Q: The target is a bacterial ABM domain-containing protein: MVTHLHVGFKIKNYEQWKQGYDASAKLRKASGEISFQVFRNVDDPNTVTVLSAQKSAEKVQAFLDSPDLKARMKAAGIIEMGRMLIMEQMDSGTH

The starting nanobody, numbered sequentially along the chain: QVQLVESGGGLVQAGGSLRLSCAASRRHTILIDMAWFRQAPGKEREFVAKIEIYLGDTTYGDSVKGRFTISRDKGKNTVYLQMDSLKPEDTAVYYCAARREYSRDNSPEEFDYWGQGTQVTVSS

Predicted starting complex, target first:
């Protein structure tokens, strides 16, 4: 079942973070990521939210428990974690 | 939901050491940090230490800095409090707490989940 993951965090520098985020794309795909959206807060552009679709909640947990996740996050310049939510998509659309 | 179970409390002589453990059981709730608080008789709950689960950052209350160490076991949802150079003033019930959202406010009201507490008694 497709699961959605919401992750919020603060970063030092967006370009540094985005470079690391893009470099992790193959690892994230291998860990079950189907798609992603990246958002910056308008009034605090160093607060970032990522919404991603994931193949399963179990794969999300395995990714979050990865032994090198801490080092990767720090190298990308993440300085503070916000809320993480495992979510079910109830609707989507376009107009 | 989340259940927190503390262990490792007991009686110890001043200058001694004790290690507390907090085991968290959860399904899909993602915890962002886990903390230790303590409450001595007639006093309010006091922040002791916290560890941010993913970044590993630690924060200590002024009264325990340099004597206590918080750590986490990655293979288990378990957080430890190593308490060294214990003093009679450290006598309290120690509580494990956890939350789903980071905050720099370490007051008890900011924590979502609590254990039942474990007694630590430091005698002279």
């Amino acid at each position: 079942m497709v699961t959605h993951l919401h992750v919020g965090f603060k970063i030092k520098n967006y370009e540094q973070w985005k470079q690391g985020y893009d470099a992790s794309a193959k690892l994230r795909k291998a860990s079950g990521e189907i798609s992603f959206q990246v958002f910056r807060n308008v009034d605090d552009p160093n607060t970032v939210t990522v919404l991603s679709a994931q193949k399963s909640a179990e794969k999300v947990q395995a990714f979050l428990d990865s032994p090198d996740l801490k080092a990767r996050m720090k190298a990308a310049g993440i300085i503070e974690m916000g809320r993480m939510l495992i979510m079910e998509q109830m609707d989507s659309g376009t107009h | 939901q989340v259940q927190l179970v503390e262990s490792g409390g007991g009686l110890v002589q001043a200058g001694g050491s004790l290690r507390l453990s907090c085991a968290a059981s959860r399904r899909h709730t993602i915890l962002i940090d886990m903390a230790w608080f303590r409450q001595a008789p007639g006093k309010e709950r006091e922040f002791v230490a916290k560890i941010e689960i993913y970044l590993g950052d630690t924060t200590y209350g002024d009264s325990v800095k340099g004597r206590f160490t918080i750590s986490r076991d990655k293979g288990k949802n378990t957080v430890y409090l190593q308490m060294d150079s214990l003093k009679p003033e450290d006598t309290a019930v120690y509580y494990c707490a956890a939350r789903r959202e980071y905050s720099r406010d370490n007051s008890p009201e900011e924590f979502d989940y609590w254990g039942q507490g474990t007694q630590v008694t430091v005698s002279s």

A: All structures and binding changes here are computed predictions, not laboratory measurements.

Q: In the first round, would serine in place of the binder's Arg100 outcompete the parent, the best design so far?

A: Plausibly not; they look evenly matched in the prediction. Arg100, in CDR3, sits near the target's Arg83, positive beside positive. Serine removes that charge but only grazes target Arg83 and Met84, and the parent stays.

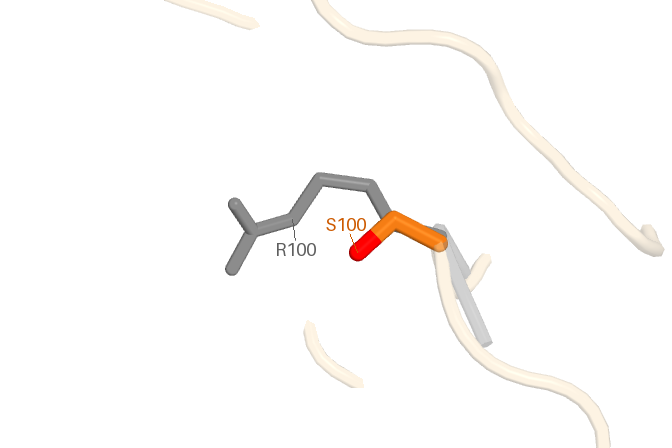
Serine in place of Arg100, with no target residue near enough to draw; close-ups show old side chains gray, new ones orange and target residues blue. Dashes in these pictures mark polar contacts in a single prediction; the text goes by what most predictions agree on, which may be fewer bonds.

Q: Does arginine in place of Leu55 make the binder bind better?

A: No, predicted binding is far worse. Leu55, in CDR2, nestles among the target's Met73, Lys74, Ile78, Ile79, Glu80 and Met81, with a backbone hydrogen bond to Lys74. Arginine leaves the binder without a reliable placement, probably because a long, charged side chain suits this largely greasy pocket poorly.

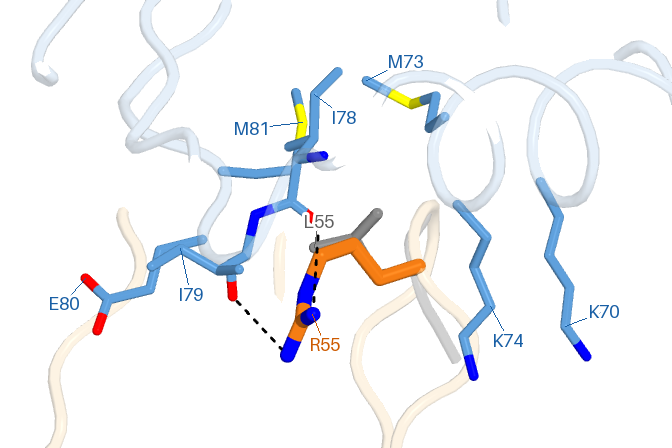
Arginine in place of Leu55, with target Met73, Lys74, Ile78 and Met81.

Q: Is tyrosine in place of the binder's Arg26 a gain, a loss or neutral?

A: A predicted loss. Arg26, in CDR1, just brushes the target's Gln61, while tyrosine keeps no consistent contact. The binder's Ile30 picks up target Leu85, and these small shifts don't explain the drop.

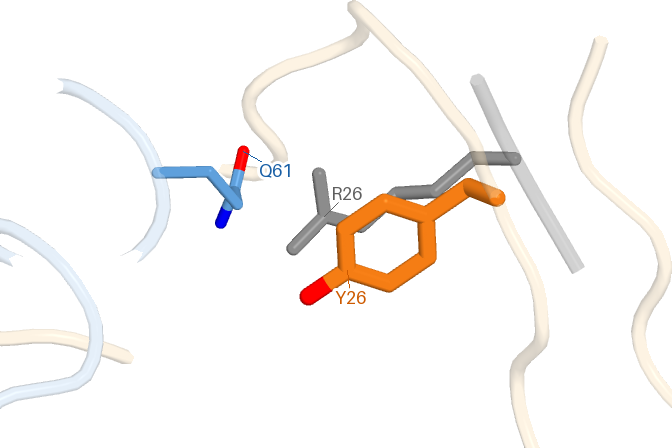
Tyrosine in place of Arg26, with target Gln61.

Q: Would isoleucine in place of the binder's Leu55 beat the parent?

A: No, it is expected to lose. Leucine's fit between target Met73 and Met81 gives way to an uncertain binding arrangement. Isoleucine is just as greasy but branches nearer the backbone, so shape seems to matter too.

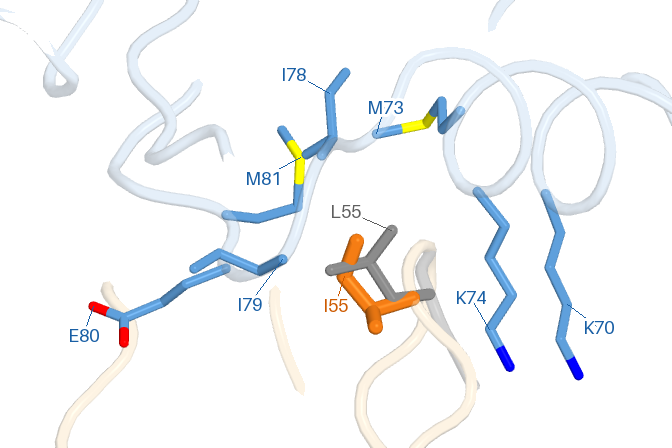
Isoleucine in place of Leu55, with target Met73, Lys74, Ile78 and Met81.

Q: Does asparagine in place of the binder's Tyr54 improve binding?

A: No, modelled binding falls sharply. This CDR2 ring lies against the target's Leu64, Leu69 and Met73 on the helical side and Met84 on a strand. With asparagine the binder finds no dependable position; a small polar group probably can't cover that hydrophobic patch.

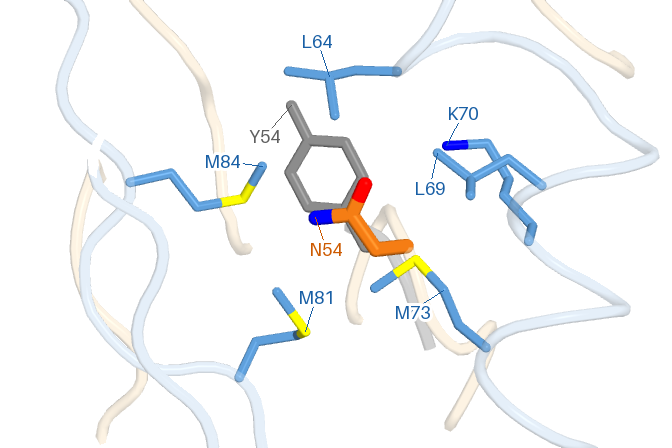
Asparagine in place of Tyr54, with target Leu64, Leu69, Met73 and Met84.

Q: How would you label asparagine in place of the binder's Glu52?

A: A large predicted loss. Glu52, in CDR2, rests against the target's Met81, and with asparagine the complex becomes uncertain. Glutamate's reach or charge may matter, but it has no salt bridge to the target that would explain this.

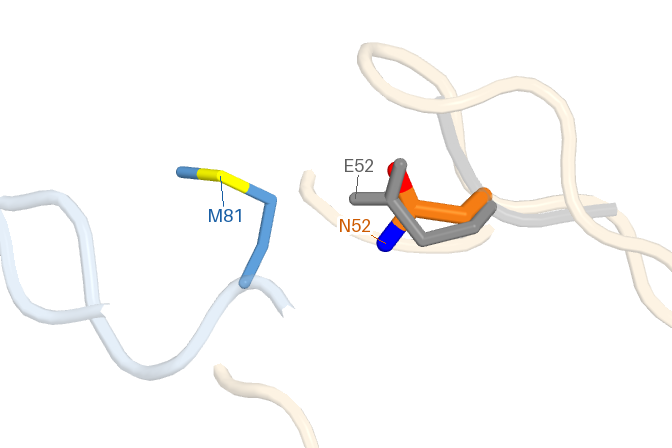
Asparagine in place of Glu52, with target Met81.

Q: Would tyrosine in place of that same Glu52 outcompete the parent?

A: No, it is predicted to lose badly. A ring might seem a good partner for target Met81, yet no convincing arrangement emerges. With both a shorter and a bulkier replacement losing, glutamate's particular fit appears important.

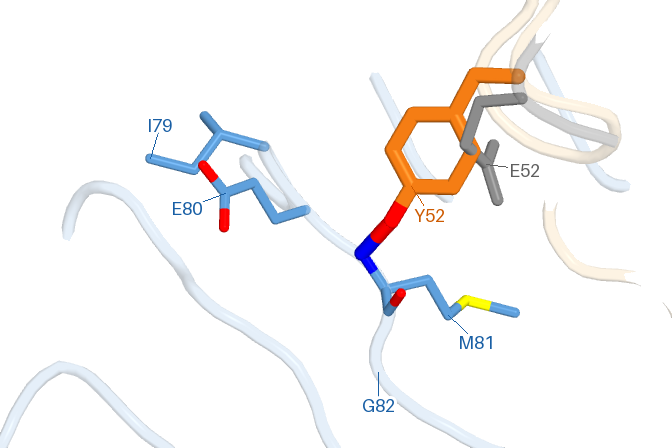
Tyrosine in place of Glu52, with target Ile79, Glu80, Met81 and Gly82.

Q: Does binding go up with arginine in place of the binder's Glu101?

A: No, it is computed to go down. Glu101, in CDR3, leans on the target's Arg83 and forms a salt bridge with it. Arginine holds no lasting contact, presumably because attraction becomes repulsion. Binder Ile30 again reaches target Leu85, without making up the difference.

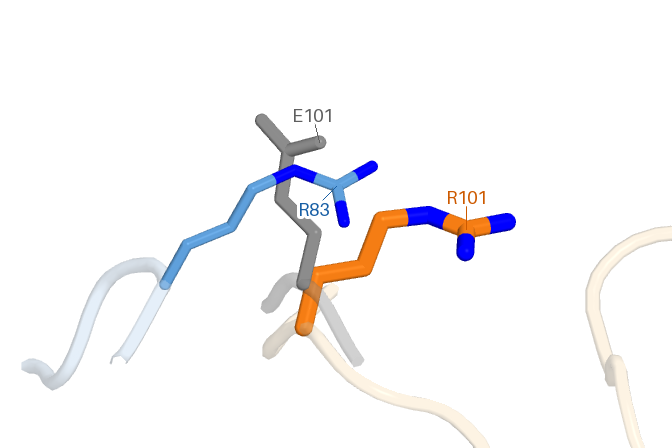
Arginine in place of Glu101, with target Arg83.

Q: Gain, loss or neutral for leucine in place of the binder's Ile32?

A: A loss, by prediction. Either side chain at this CDR1 position touches the target's Met84. With leucine, though, binder Glu52 leaves target Met81, and binder Arg100 no longer sits close to target Arg83. Isoleucine's shape may help position the neighboring loops.

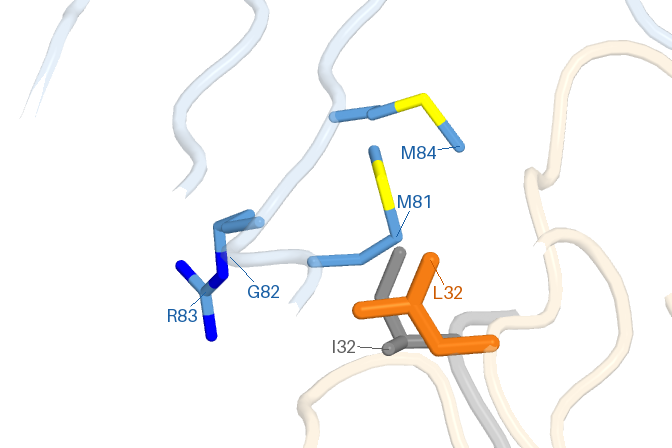
Leucine in place of Ile32, with target Met81, Gly82, Arg83 and Met84.

Q: Would glutamate in place of the binder's Leu55 overtake the parent?

A: No, it is expected to fall far behind. Target Lys74 offers an opposite charge, but the binder no longer settles into a clear position. Burying an acid among the methionines and isoleucines that surround leucine is probably costly.

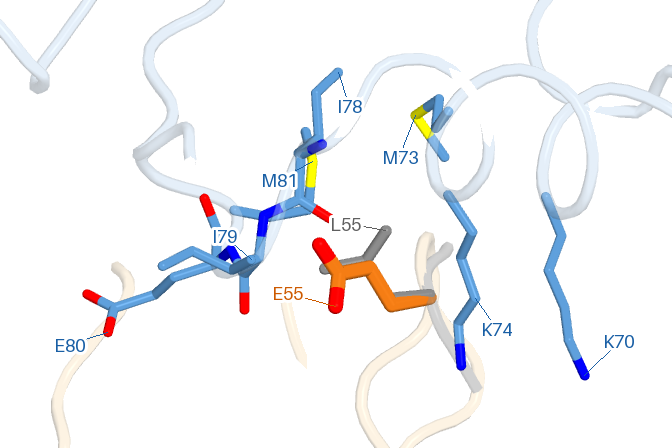
Glutamate in place of Leu55, laid onto the earlier design's pose, with target Met73, Lys74 and Met81.

Q: Does threonine in place of the binder's Arg100 strengthen binding?

A: Yes, predicted binding goes up, and this becomes the parent. Where arginine sets a like charge beside the target's Arg83, threonine hydrogen-bonds to it. Binder His28 also comes to touch target Ile86. Serine removes the charge too without helping, so threonine's extra methyl may hold its hydroxyl in a useful orientation.

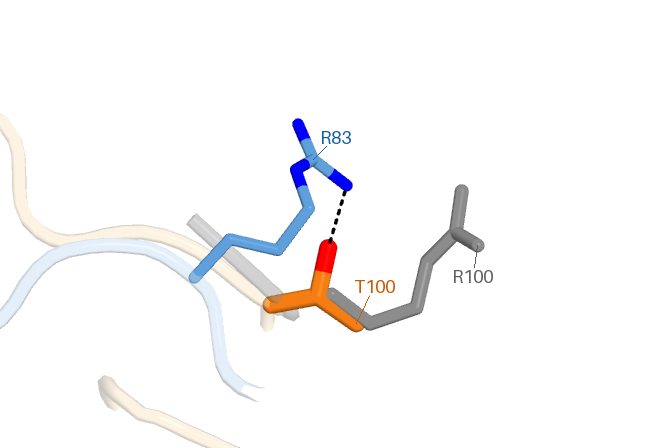
Threonine in place of Arg100, with target Arg83.

Q: On this parent, what label fits tyrosine in place of His28?

A: A predicted gain, carried forward along with Thr100. Histidine at this CDR1 position touches only the target's Ile86. Tyrosine keeps that contact and extends to Ala57 and Gln61 on a target helix, so the larger ring seems to bridge strand and helix. Binder Tyr54 also meets target Leu69, as it does in the starting design.

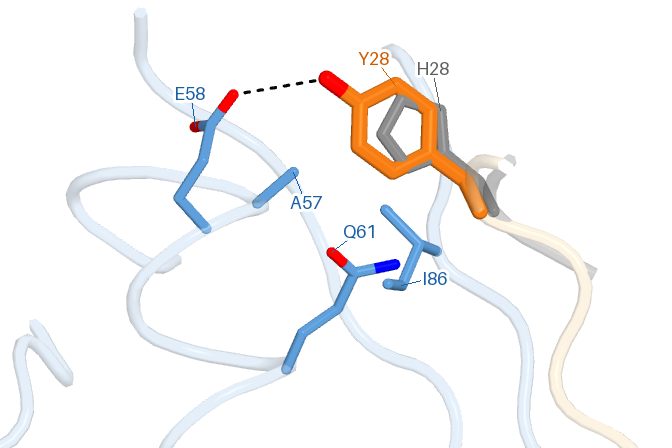
Tyrosine in place of His28, with target Ala57, Glu58, Gln61 and Ile86.

Q: Would aspartate in place of the binder's Leu55 outcompete the new parent?

A: No, it is predicted to lose heavily. Leucine's contacts around target Met73 and Met81 give way to a poorly defined complex. Short and charged, aspartate likely offers this pocket neither the shape nor the greasiness it favors.

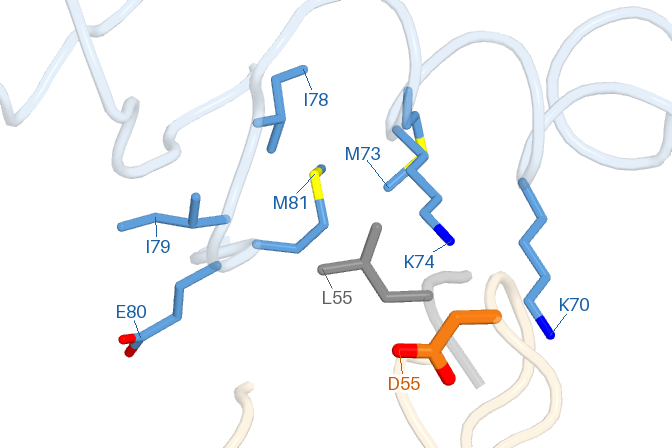
Aspartate in place of Leu55, with target Met73, Lys74, Ile78 and Met81.

Q: Does methionine in place of the binder's Tyr54 help?

A: No, computed binding is much worse. Methionine keeps tyrosine's partners, target Leu64, Leu69, Met73 and Met84, and adds Met81, while binder Glu52 loses its touch on Met81. The contacts hardly explain so large a drop. Taken with asparagine, it suggests that the rigid, flat ring matters.

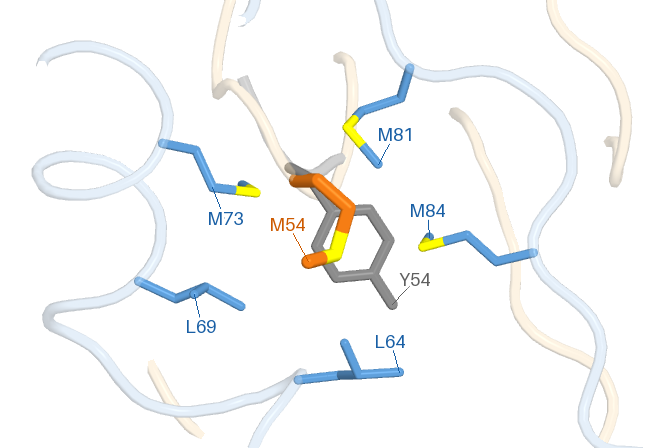
Methionine in place of Tyr54, with target Leu64, Leu69, Met73, Met81 and Met84.

Q: How do you label glutamine in place of the binder's Tyr28?

A: A large modelled loss. Glutamine still touches the target's Ile86 but gives up Ala57 and Gln61. Like histidine, it misses the helix, which supports the idea that tyrosine's broad reach is what helps.

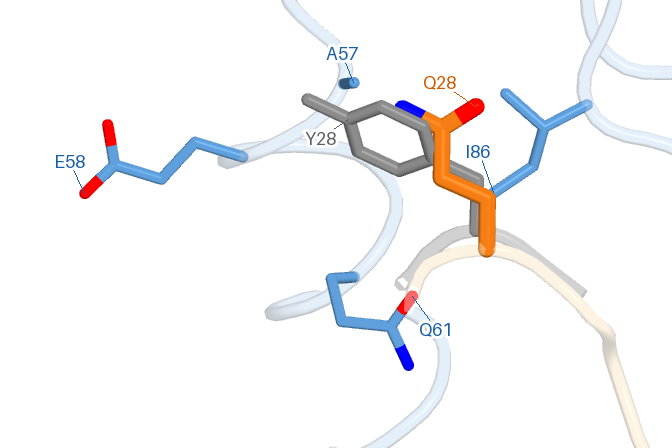
Glutamine in place of Tyr28, with target Ala57, Glu58, Gln61 and Ile86.

Q: Would glutamate in place of the binder's Ile30 beat the parent?

A: No, it is expected to lose by a wide margin. Ile30, in CDR1, tucks against the target's Leu64, Met84 and Ile86. With glutamate the binder's placement is unreliable, probably because this hydrophobic cluster has nothing to satisfy a charge.

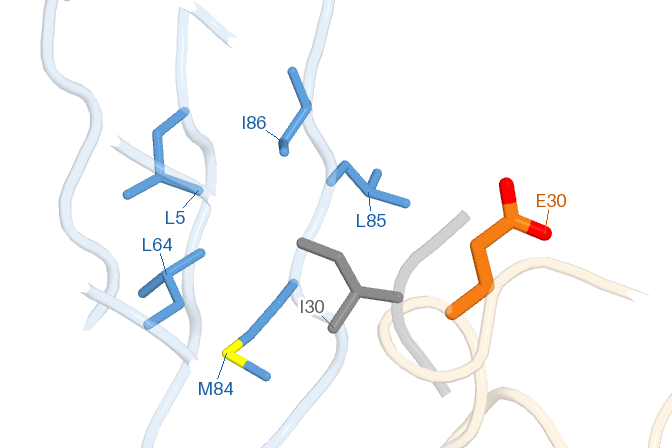
Glutamate in place of Ile30, with target Leu5, Leu64, Met84, Leu85 and Ile86.

Q: Which design comes out best overall?

A: The one with threonine in place of Arg100 and tyrosine in place of His28. Its modelled interface is confident, and it is predicted to bind far better than the start: QVQLVESGGGLVQAGGSLRLSCAASRRYTILIDMAWFRQAPGKEREFVAKIEIYLGDTTYGDSVKGRFTISRDKGKNTVYLQMDSLKPEDTAVYYCAARTEYSRDNSPEEFDYWGQGTQVTVSS

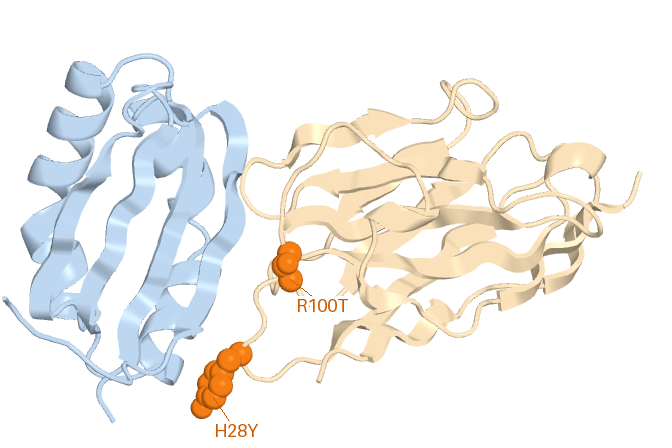
The final complex, with the target pale blue, the binder pale orange and side chains that differ from the start as orange spheres.

Q: What does this target want from a binder?

A: The predictions favor closely fitted hydrophobic side chains between the target's helices and the strand residues Ile79 to Ile86. On the binder, that means Leu55 in the pocket by target Met73 and Met81, Tyr54 across target Leu64, Leu69, Met73 and Met84, and Ile30 and Ile32 against target Met84. Binder Tyr28 extends the cover from target Ile86 to Ala57 and Gln61, and Glu52 is best kept beside target Met81.

Around that core, they favor complementary polar partners. Target Arg83 takes a hydrogen bond from binder Thr100 and a salt bridge from Glu101. Target Glu80 meets binder Tyr102 and pairs with Arg104, and target Gln61 hydrogen-bonds to the backbone of binder Arg27, though no swap tests those binder positions.

The predictions argue against charges at binder positions 30 and 55, a positive residue at 101, giving up the tyrosines at 28 and 54, and tyrosine at 26. Even exchanging leucine and isoleucine at 32 or 55 is predicted to weaken binding, so shape appears to count as well as greasiness.